The target here is a polymerase nucleotidyl transferase domain-containing protein from Methanosarcinales, possibly only one domain of it. Proteins of this family typically transfer nucleotides onto other molecules.

Target sequence: MNREEIAKEFADRILSRFEDRIEKIILFGSVARGESGANSDIDVLVVTRQKDIGTMKEICGVAYDVSIRHFTGISPKIYSHDEIVRSLRVMTTFIEEILNDEVPLHGSIRDYRAAT

The binder is an antibody Fv, a VH paired with a VL. Residues are numbered sequentially along each chain, not by an antibody scheme.

Starting design: VH: DVQLQESGPSLVKPSQTLSLTCSVTGDSIKNKRWSWIRKFPGNRLEYMGYVRTEVLIAYNPSLKSRISITRDTSKNQYYLDLNSVTTEDTATYYCANMKRDYWGQGTLVTVSA VL: DIVLTQSPATLSVTPGNSVSLSCRASQSISDDLHWYQQKSHESPRLLIKFASTLMSGIPSRFSGSGSGTDFTLSINSVETEDFGMYFCQQHYTLHGTFGGGTKLEIK

In silico complex, binder last:
């Protein structure tokens, strides 16, 4: 299974468990750019509806399980709706990199700019 | 209440494409897993695949060369296309959101010359 | 592919007695195992999701247990409405798979 397919498995699994709490799932970083080596982590932005440590722990648990199964590191970056909207308004370096690199698996962070 | 309804032909000739539509009412199909399942004579169920988005799609490997599952959010419908059918594709076809327990009534499709 | 093996294939029971239906996975699927009932001429119905979570509206005589590779559906005091086919299904992988089914029938 290639890294992009592994990222899709992760996205589908967290949506199956937490779909009402998950707004966006975005592949970014070296895998999204097609620049990954054999040992590169799979960087995935997960945007949750609300900031909730329980949900963050569960998402990290799924990332760990998928990583072990495929012998590949999934690196989830978990932010709430409000944190992402704030980052878009100030245009942080992190959010600029996401906008440039994003491979949307579920929605797009550009949707937040259209809604405002 | 959410309702699913399959529509399409009940008889298809071998080598043709089987095309089915699932119409969903009472909820939006956006951001949910929408599946196709079939039941063969003899009560065996087969998971055919799902569509969630244009990117989050997966198919049963045994069907991967012949199957396409697509959606149209403006019509609130999703579709099954199964190419190059044989008599072994005769089954009752269901559309479903399995985790939410939404099922269509099922439609029998017979593949026969 | 993940194979789900259900046993027994047929289970005959007198109403009022309790039964257990087995589903074994060819590799670990964590708790991503779900139980469906299908009666003649009806669509499947979800009884239990994620191994042990009983769906709303399903009688409490149904319960599920297991994790990893071995899963069990239990029905305490079988009622006449419970006869039919029972399927386990996994979605741990991107494409789900069904078990072969267990037919629950009157003895």
């Amino acid at each position: 299974m290639n890294r992009e397919e592994i990222a899709k498995e992760f996205a589908d699994r967290i949506l199956s468990r937490f779909e009402d709490r998950i707004e966006k799932i975005i592949l970014f970083g070296s895998v999204a750019r097609g620049e990954s080596g054999a040992n590169s982590d799979i960087d995935v932005l997960v945007v949750t509806r609300q900031k909730d440590i329980g949900t963050m722990k569960e998402i990290c648990g799924v990332a760990y399980d998928v990583s072990i199964r495929h012998f590949t590191g999934i690196s989830p970056k978990i932010y709430s709706h409000d944190e992402i909207v704030r980052s878009l308004r100030v245009m942080t370096t992190f959010i600029e990199e996401i906008l440039n690199d994003e491979v949307p698996l579920h929605g797009s962070i550009r949707d937040y700019r259209a809604a405002t | 209440d959410v309702q699913l309804q399959e529509s399409g032909p009940s008889l298809v000739k071998p080598s043709q494409t089987l095309s089915l539509t699932c119409s969903v009412t009472g909820d939006s199909i956006k951001n949910k897993r929408w599946s196709w399942i079939r039941k063969f004579p003899g009560n065996r169920l087969e998971y055919m695949g799902y569509v969630r988005t244009e990117v989050l799609i997966a198919y049963n490997p045994s069907l991967k060369s012949r199957i396409s599952i697509t959606r149209d959010t403006s019509k609130n419908q999703y579709y099954l296309d199964l190419n190059s059918v044989t008599t072994e594709d005769t089954a009752t076809y269901y559309c479903a959101n399995m985790k939410r327990d939404y099922w269509g009534q099922g439609t029998l499709v017979t593949v026969s010359a | 592919d993940i194979v789900l093996t259900q046993s027994p294939a047929t289970l005959s029971v007198t109403p009022g007695n309790s039964v257990s239906l087995s589903c074994r996975a060819s590799q670990s699927i964590s708790d991503d195992l779900h139980w469906y009932q299908q009666k003649s001429h009806e669509s499947p119905r979800l009884l239990i999701k994620f191994a042990s979570t009983l769906m709303s509206g399903i009688p409490s005589r149904f319960s599920g247990s297991g994790s990893g590779t071995d899963f069990t559906l239990s029905i305490n005091s079988v009622e006449t409405e419970d006869f039919g086919m029972y399927f386990c299904q996994q979605h741990y992988t991107l494409h789900g798979t069904f078990g072969g089914g267990t037919k629950l029938e009157i003895k």

Every structure and effect described here is computed, not measured: likely, perhaps, but unverified.

The starting design is modelled on a patch of the target rich in charge: acids E9, D12 and E19 sit among bases K8, R13, R17 and R69, with a greasier edge at A11 and L105. From VH, R33 and R52 form salt bridges with the target's D12, Y50 hydrogen-bonds to it, R100 pairs with E19 and D20, and V55 and L56 cover L105. From VL, D31 pairs with R17, Y92 leans on R13 and R69, and L94 touches M1 and E9. Each mutant below starts from the best design so far, so try to guess each result before reading on.

The first mutant makes two changes in VL: D to E at position 32 and L to M at position 94. D32 has no lasting contact with the target, while L94 rests against the target's M1 and E9. Against the starting design, this mutant is the stronger predicted binder, and it becomes the best design so far. E32 now forms salt bridges with R13 and R17, and M94 lies against K8, E9 and D12. The longer acid probably helps by reaching the target's bases, though the two changes aren't separated.

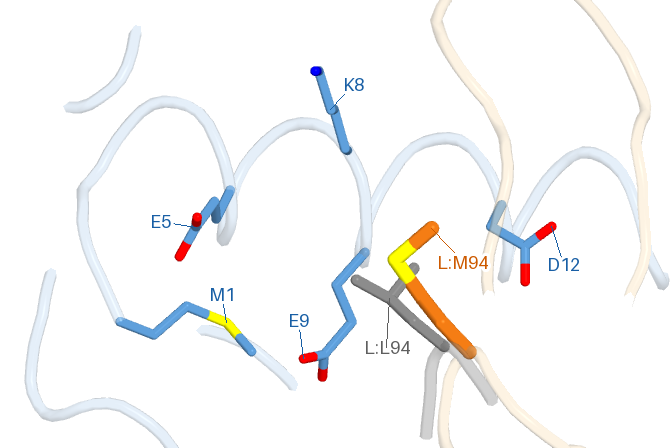
L to M at VL position 94, with the old side chain in gray, the new one in orange and target residues M1, E5, K8, E9 and D12 in blue. Throughout, dashed lines are the polar contacts of just the one model drawn; the description keeps to bonds found in a majority of the models.

Next come two changes in VH: N to D at position 31 and K to D at position 99. N31 sits against the target's H106, and the K99 side chain hydrogen-bonds to the backbone of S16. Compared with the best design so far, the mutant is predicted to rank higher for binding, and both changes are kept. D31 still sits against H106, while D99 only grazes S16 and E19. V55 gains contact with K8, but R52 loses a salt bridge with E19. These contacts don't clearly explain the gain.

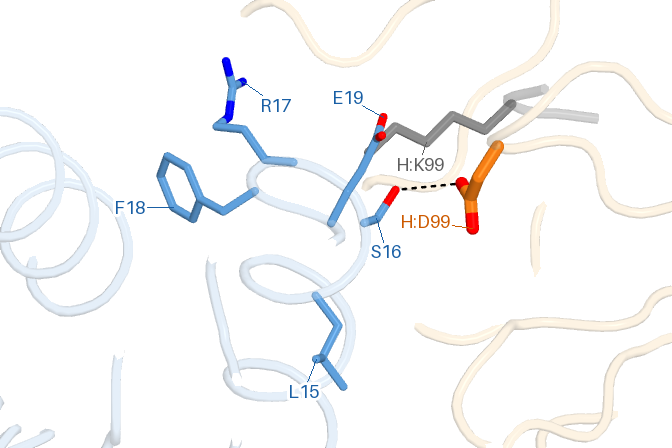
K to D at VH position 99, near target residues L15, S16, R17, F18 and E19.

The next mutant combines V to D at VH position 55 with K to H at VL position 49. V55 lies against the target's K8; K49 is a framework residue without a stable contact. Predicted binding is greatly diminished, so the best design so far stands. The model no longer places the mutant with confidence, so its new contacts can't be read. One plausible cause is swapping a greasy side chain for a charged one at position 55.

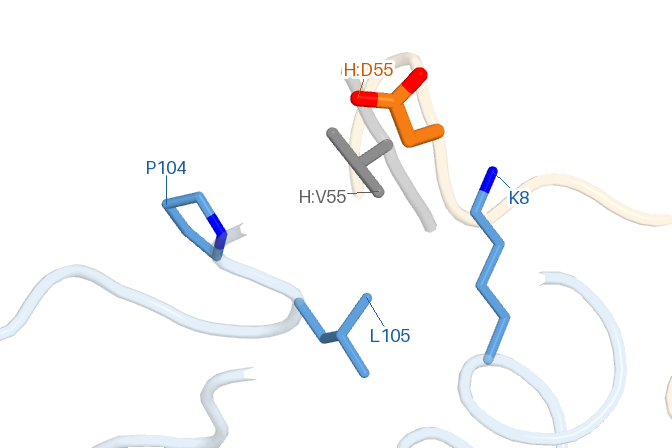
V to D at VH position 55, near target residues K8, P104 and L105.

Now R to S at VH position 33 is paired with M to D at VL position 94. R33 forms a salt bridge with the target's D12 and a hydrogen bond with S16; M94 touches K8, E9 and D12. Set against the best design so far, this mutant is by far the weaker predicted binder, and it is dropped. Again no reliable placement emerges. S33 can't replace the lost positive charge, and D94 would bring a negative charge toward E9 and D12, so either change could plausibly hurt.

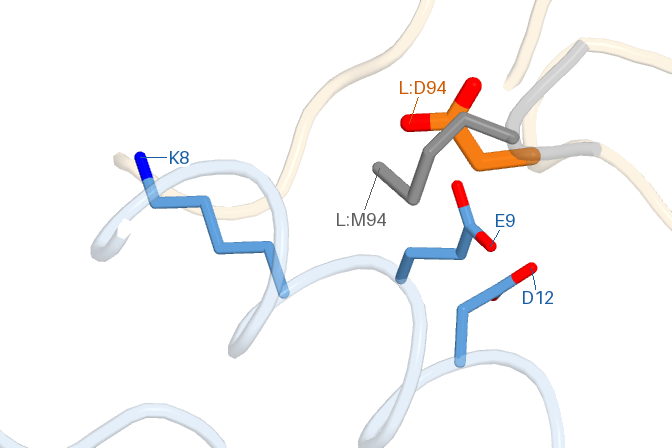
M to D at VL position 94, with the mutant laid onto the earlier design's pose beside target residues K8, E9 and D12.

Two more VH changes follow: R to Y at position 33 and R to V at position 52. Both arginines form salt bridges with the target's D12, and R52 also covers L15. The mutant is predicted to rank far lower than the best design so far, which is retained. The modelled binder moves to another site, where Y33 contacts A63 and Y64 and hydrogen-bonds to the backbone of I74, while V52 touches C60. Without two positive charges facing D12, the original site probably loses its hold.

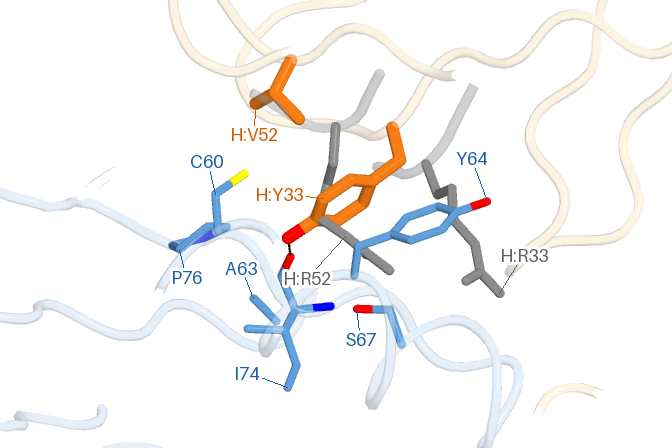
R to Y at position 33 and R to V at position 52 in VH, with the old binder laid onto the new pose beside target residues C60, A63, Y64, S67, I74 and P76.

The next pair is in VL: H to R at position 91 and M to L at position 94. H91 has no stable target contact, and M94 touches K8, E9 and D12. Predicted binding is diminished, and neither change is kept. The backbone of R91 hydrogen-bonds to the target's R13, and L94 rests on E9 and R13. E32 now pairs with R69, but contacts with R17 from D31, E32 and F50 disappear. A likely cost is the extra positive charge of R91 near a basic part of the target.

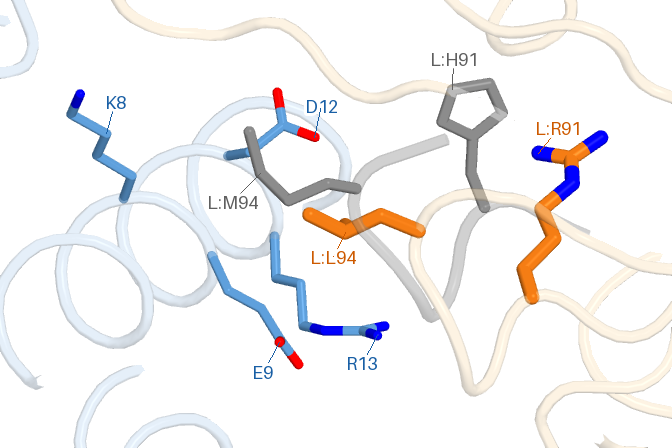
M to L at position 94 and H to R at position 91 in VL, near target residues K8, E9, D12 and R13.

Here V to D at VH position 55 returns, this time with D to E at VH position 99. V55 lies against the target's K8, and D99 lightly touches S16 and E19. This mutant is by far the weaker predicted binder, and the best design so far is unchanged. D55 makes a backbone hydrogen bond to K8, and E99 both hydrogen-bonds to S16 and rests on it. These contacts look respectable, so the loss may again reflect the greasy side chain missing at position 55.

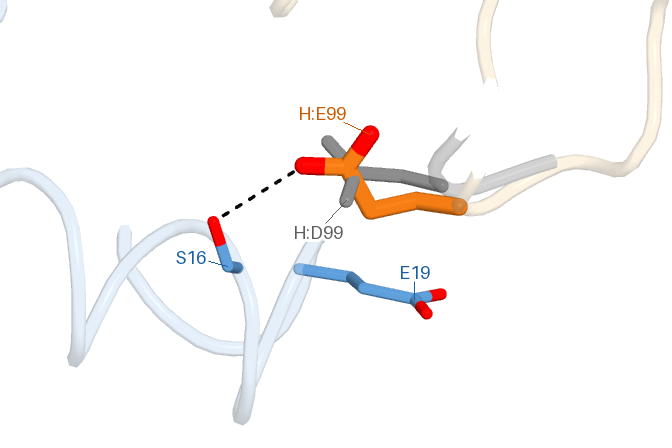
D to E at VH position 99, near target residues S16 and E19.

The next mutant carries T to S at VH position 53 and H to T at VL position 91. T53 just brushes the target's L105, and H91 has no stable contact. It is predicted to rank higher than the best design so far and takes its place. S53 still only brushes L105, while the backbone of T91 hydrogen-bonds to R13, as does that of Y92. E32 shifts its pairing from R17 to R69, and D99 now rests on S16. A small, uncharged residue at 91 may suit this basic neighborhood, but the pair isn't separated.

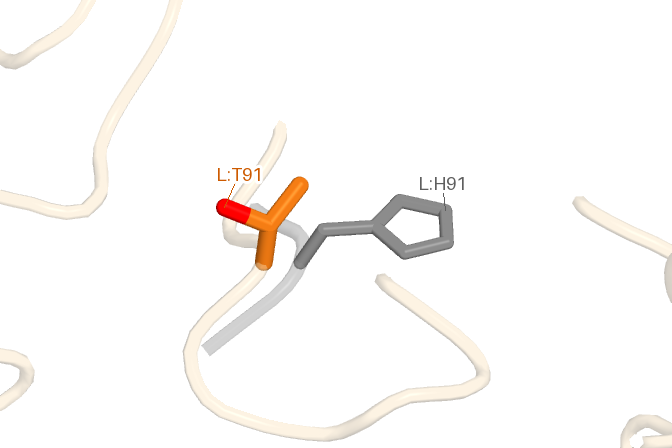
H to T at VL position 91, with the old binder laid onto the new pose and no target residue close enough to be drawn.

Two VH changes come next: R to S at position 33 and L to G at position 56. R33 now makes only light contact with the target's D12 and S16, while L56 covers K8 and A11. Predicted binding is greatly diminished, and both changes are discarded. The model finds no trustworthy placement. The mutant gives up a positive charge near D12 and a greasy side chain over A11, either of which could matter.

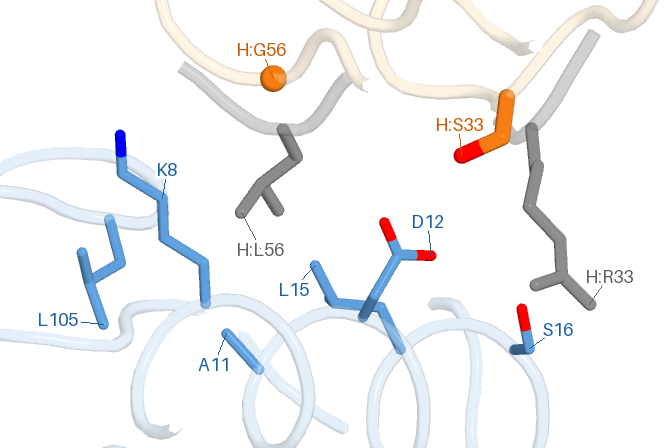
L to G at position 56 and R to S at position 33 in VH, with the mutant laid onto the earlier design's pose beside target residues K8, A11, D12, L15, S16 and L105.

Now R to W at VH position 52 joins Y to F at VL position 92. R52 forms a salt bridge with the target's D12, bonds to its backbone and to S16, and covers L15. Y92 makes a backbone hydrogen bond to R13 and rests on R69. The mutant is by far the weaker predicted binder, so the earlier design remains. Its placement is too uncertain to interpret. W52 is large but has no charge to offer D12, a probable reason for the loss.

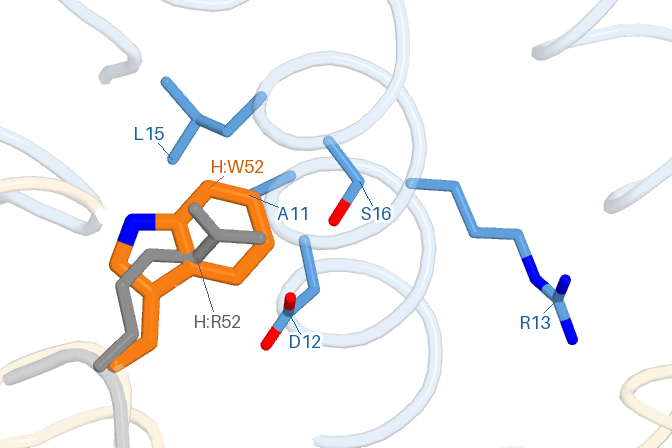
R to W at VH position 52, with the mutant laid onto the earlier design's pose beside target residues A11, D12, R13, L15 and S16.

This mutant trims two side chains: L to V at VH position 56 and Y to I at VL position 92. L56 covers the target's K8 and A11; Y92 bonds to R13 through its backbone and rests on R69. It is predicted to rank far below the best design so far and isn't adopted. V56 touches L105 instead, and I92 keeps R69 but loses the R13 bond. E32 also loses its salt bridge with R69. The smaller, non-aromatic side chains probably fill this surface less well.

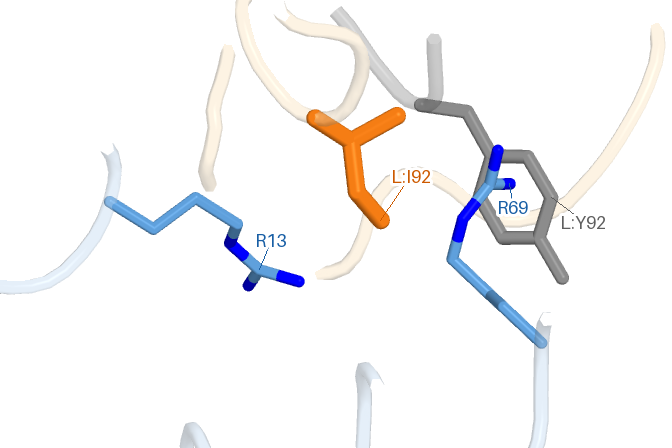
Y to I at VL position 92, near target residues R13 and R69.

Next, two positions receive tryptophan: R to W at VH position 100 and Y to W at VL position 92. R100 forms a salt bridge with the target's E19, and Y92 holds R13 and R69 as before. Predicted binding is diminished, and the changes aren't carried forward. W100 hydrogen-bonds to E19 and rests on it, while W92 bonds to R13 and R69 through its backbone and still covers R69. With position 92 well engaged, the lost charge pairing at E19 is a reasonable suspect.

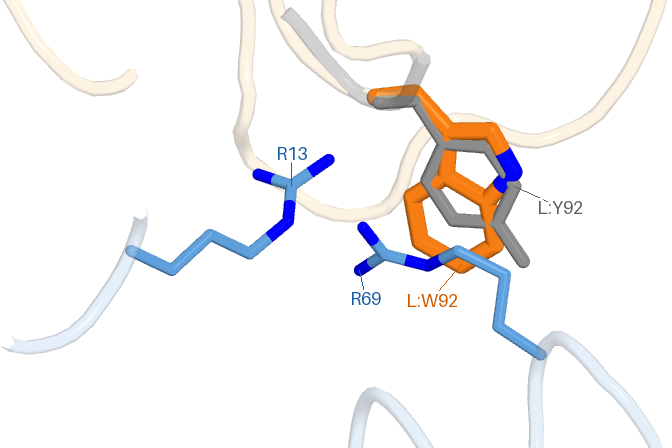
Y to W at VL position 92, near target residues R13 and R69.

Two VH changes follow: Y to R at position 50 and S to D at position 53. Y50 hydrogen-bonds to the target's D12 and rests against it; S53 brushes L105. This is by far the weaker predicted binder, and the best design so far holds. R50 does form a salt bridge with D12, but D53 has no stable contact, and M94 loses R13. With R33 and R52 already near D12, another positive charge may add more repulsion than attraction.

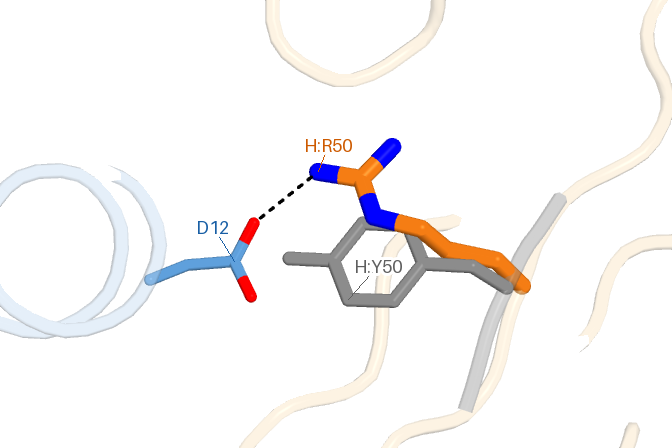
Y to R at VH position 50, near target residue D12.

The next mutant has R to Y at VH position 33 and S to A at VH position 53. R33 lightly touches the target's D12 and S16, and S53 brushes L105. It is predicted to rank far lower, and the best design so far stays in place. The binder again relocates, with Y33 against C60, A63 and Y64 and bonded to the backbone of I74; A53 has no stable contact. Replacing the charge at 33 with an aromatic ring seems to favor that other, greasier site.

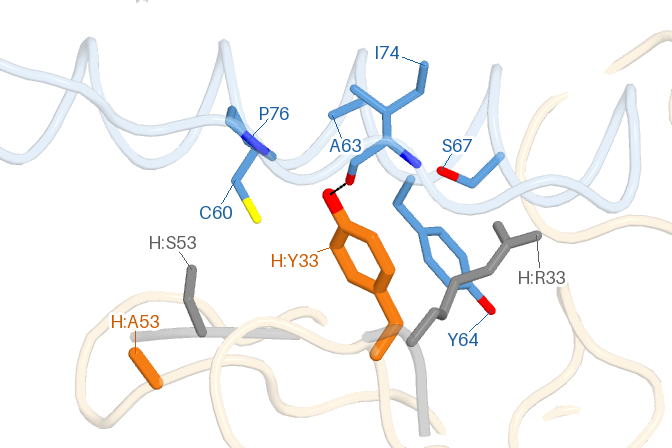
R to Y at position 33 and S to A at position 53 in VH, with the old binder laid onto the new pose beside target residues C60, A63, Y64, S67, I74 and P76.

Now S to H at VH position 53 is combined with E to D at VL position 32. S53 brushes the target's L105, and E32 forms salt bridges with R13 and R69. Predicted binding is greatly diminished, and both changes are rejected. H53 hydrogen-bonds to H106 and the backbone of L105, while D32 pairs with R13 and R17. The mutant gains several contacts, so the contacts don't explain so large a loss.

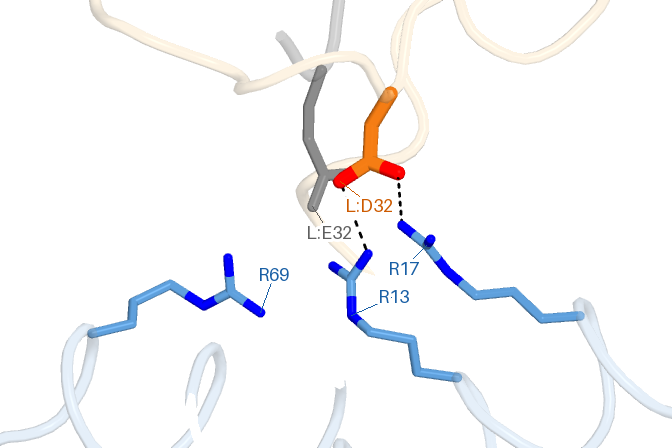
E to D at VL position 32, near target residues R13, R17 and R69.

The last mutant pairs R to H at VH position 52 with Y to N at VL position 92. R52 grips the target's D12 and also reaches L15 and S16; Y92 contacts R13 and R69. It is by far the weaker predicted binder and isn't carried forward. The binder shifts: H52 contacts H106 instead, N92 bonds to R69, and V55 loses both K8 and L105. Losing the strong charge pairing with D12 probably contributes.

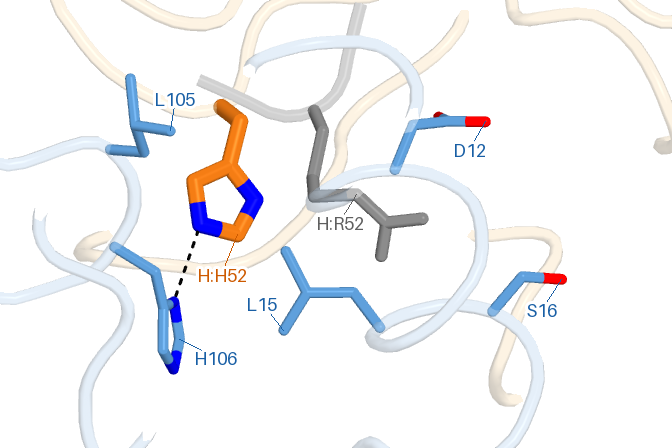
R to H at VH position 52, near target residues D12, L15, S16, L105 and H106.

The overall best is therefore the mutant with S53 in VH and T91 in VL, which also carries D31 and D99 in VH and E32 and M94 in VL. It is predicted to bind far better than the starting design.

Final design: VH: DVQLQESGPSLVKPSQTLSLTCSVTGDSIKDKRWSWIRKFPGNRLEYMGYVRSEVLIAYNPSLKSRISITRDTSKNQYYLDLNSVTTEDTATYYCANMDRDYWGQGTLVTVSA VL: DIVLTQSPATLSVTPGNSVSLSCRASQSISDELHWYQQKSHESPRLLIKFASTLMSGIPSRFSGSGSGTDFTLSINSVETEDFGMYFCQQTYTMHGTFGGGTKLEIK

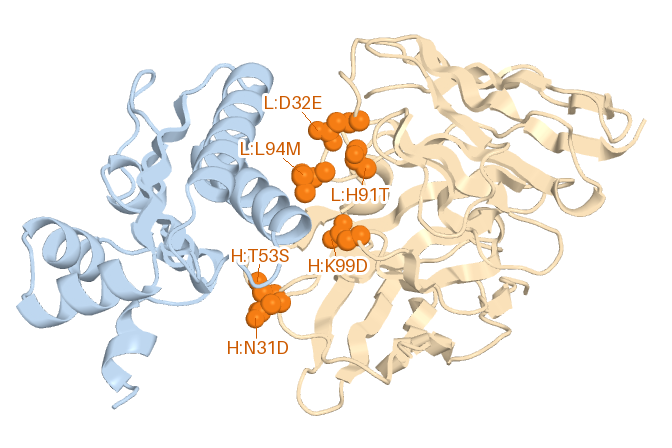
The whole final complex, with the target in pale blue, the binder in pale orange and the side chains that differ from the start as orange spheres.

What does this target want from a binder? The predictions favor positive charge facing D12: keep R at VH positions 33 and 52, since every replacement tried there comes with a large predicted loss, though always alongside another change. Keep Y at VH 50 too; the one added arginine there fares badly. R at VH 100 suits E19, with W a doubtful substitute.

Beside this charged center, the predictions favor greasy side chains at VH 55 and 56, where V and L cover K8, A11 and L105. Avoid an acid at 55 and trimming at 56. At VH 53, small S is the choice to keep, while A, D and H all appear in losing pairs.

On the VL side, the target's bases call for an acid at position 32, with E preferred over D, and an aromatic Y at 92. Position 91 favors small T over charged R, and 94 favors greasy M, with L less certain and D best avoided near E9 and D12. D at VH 31 and 99 belongs to the best design, but their separate contributions remain unknown.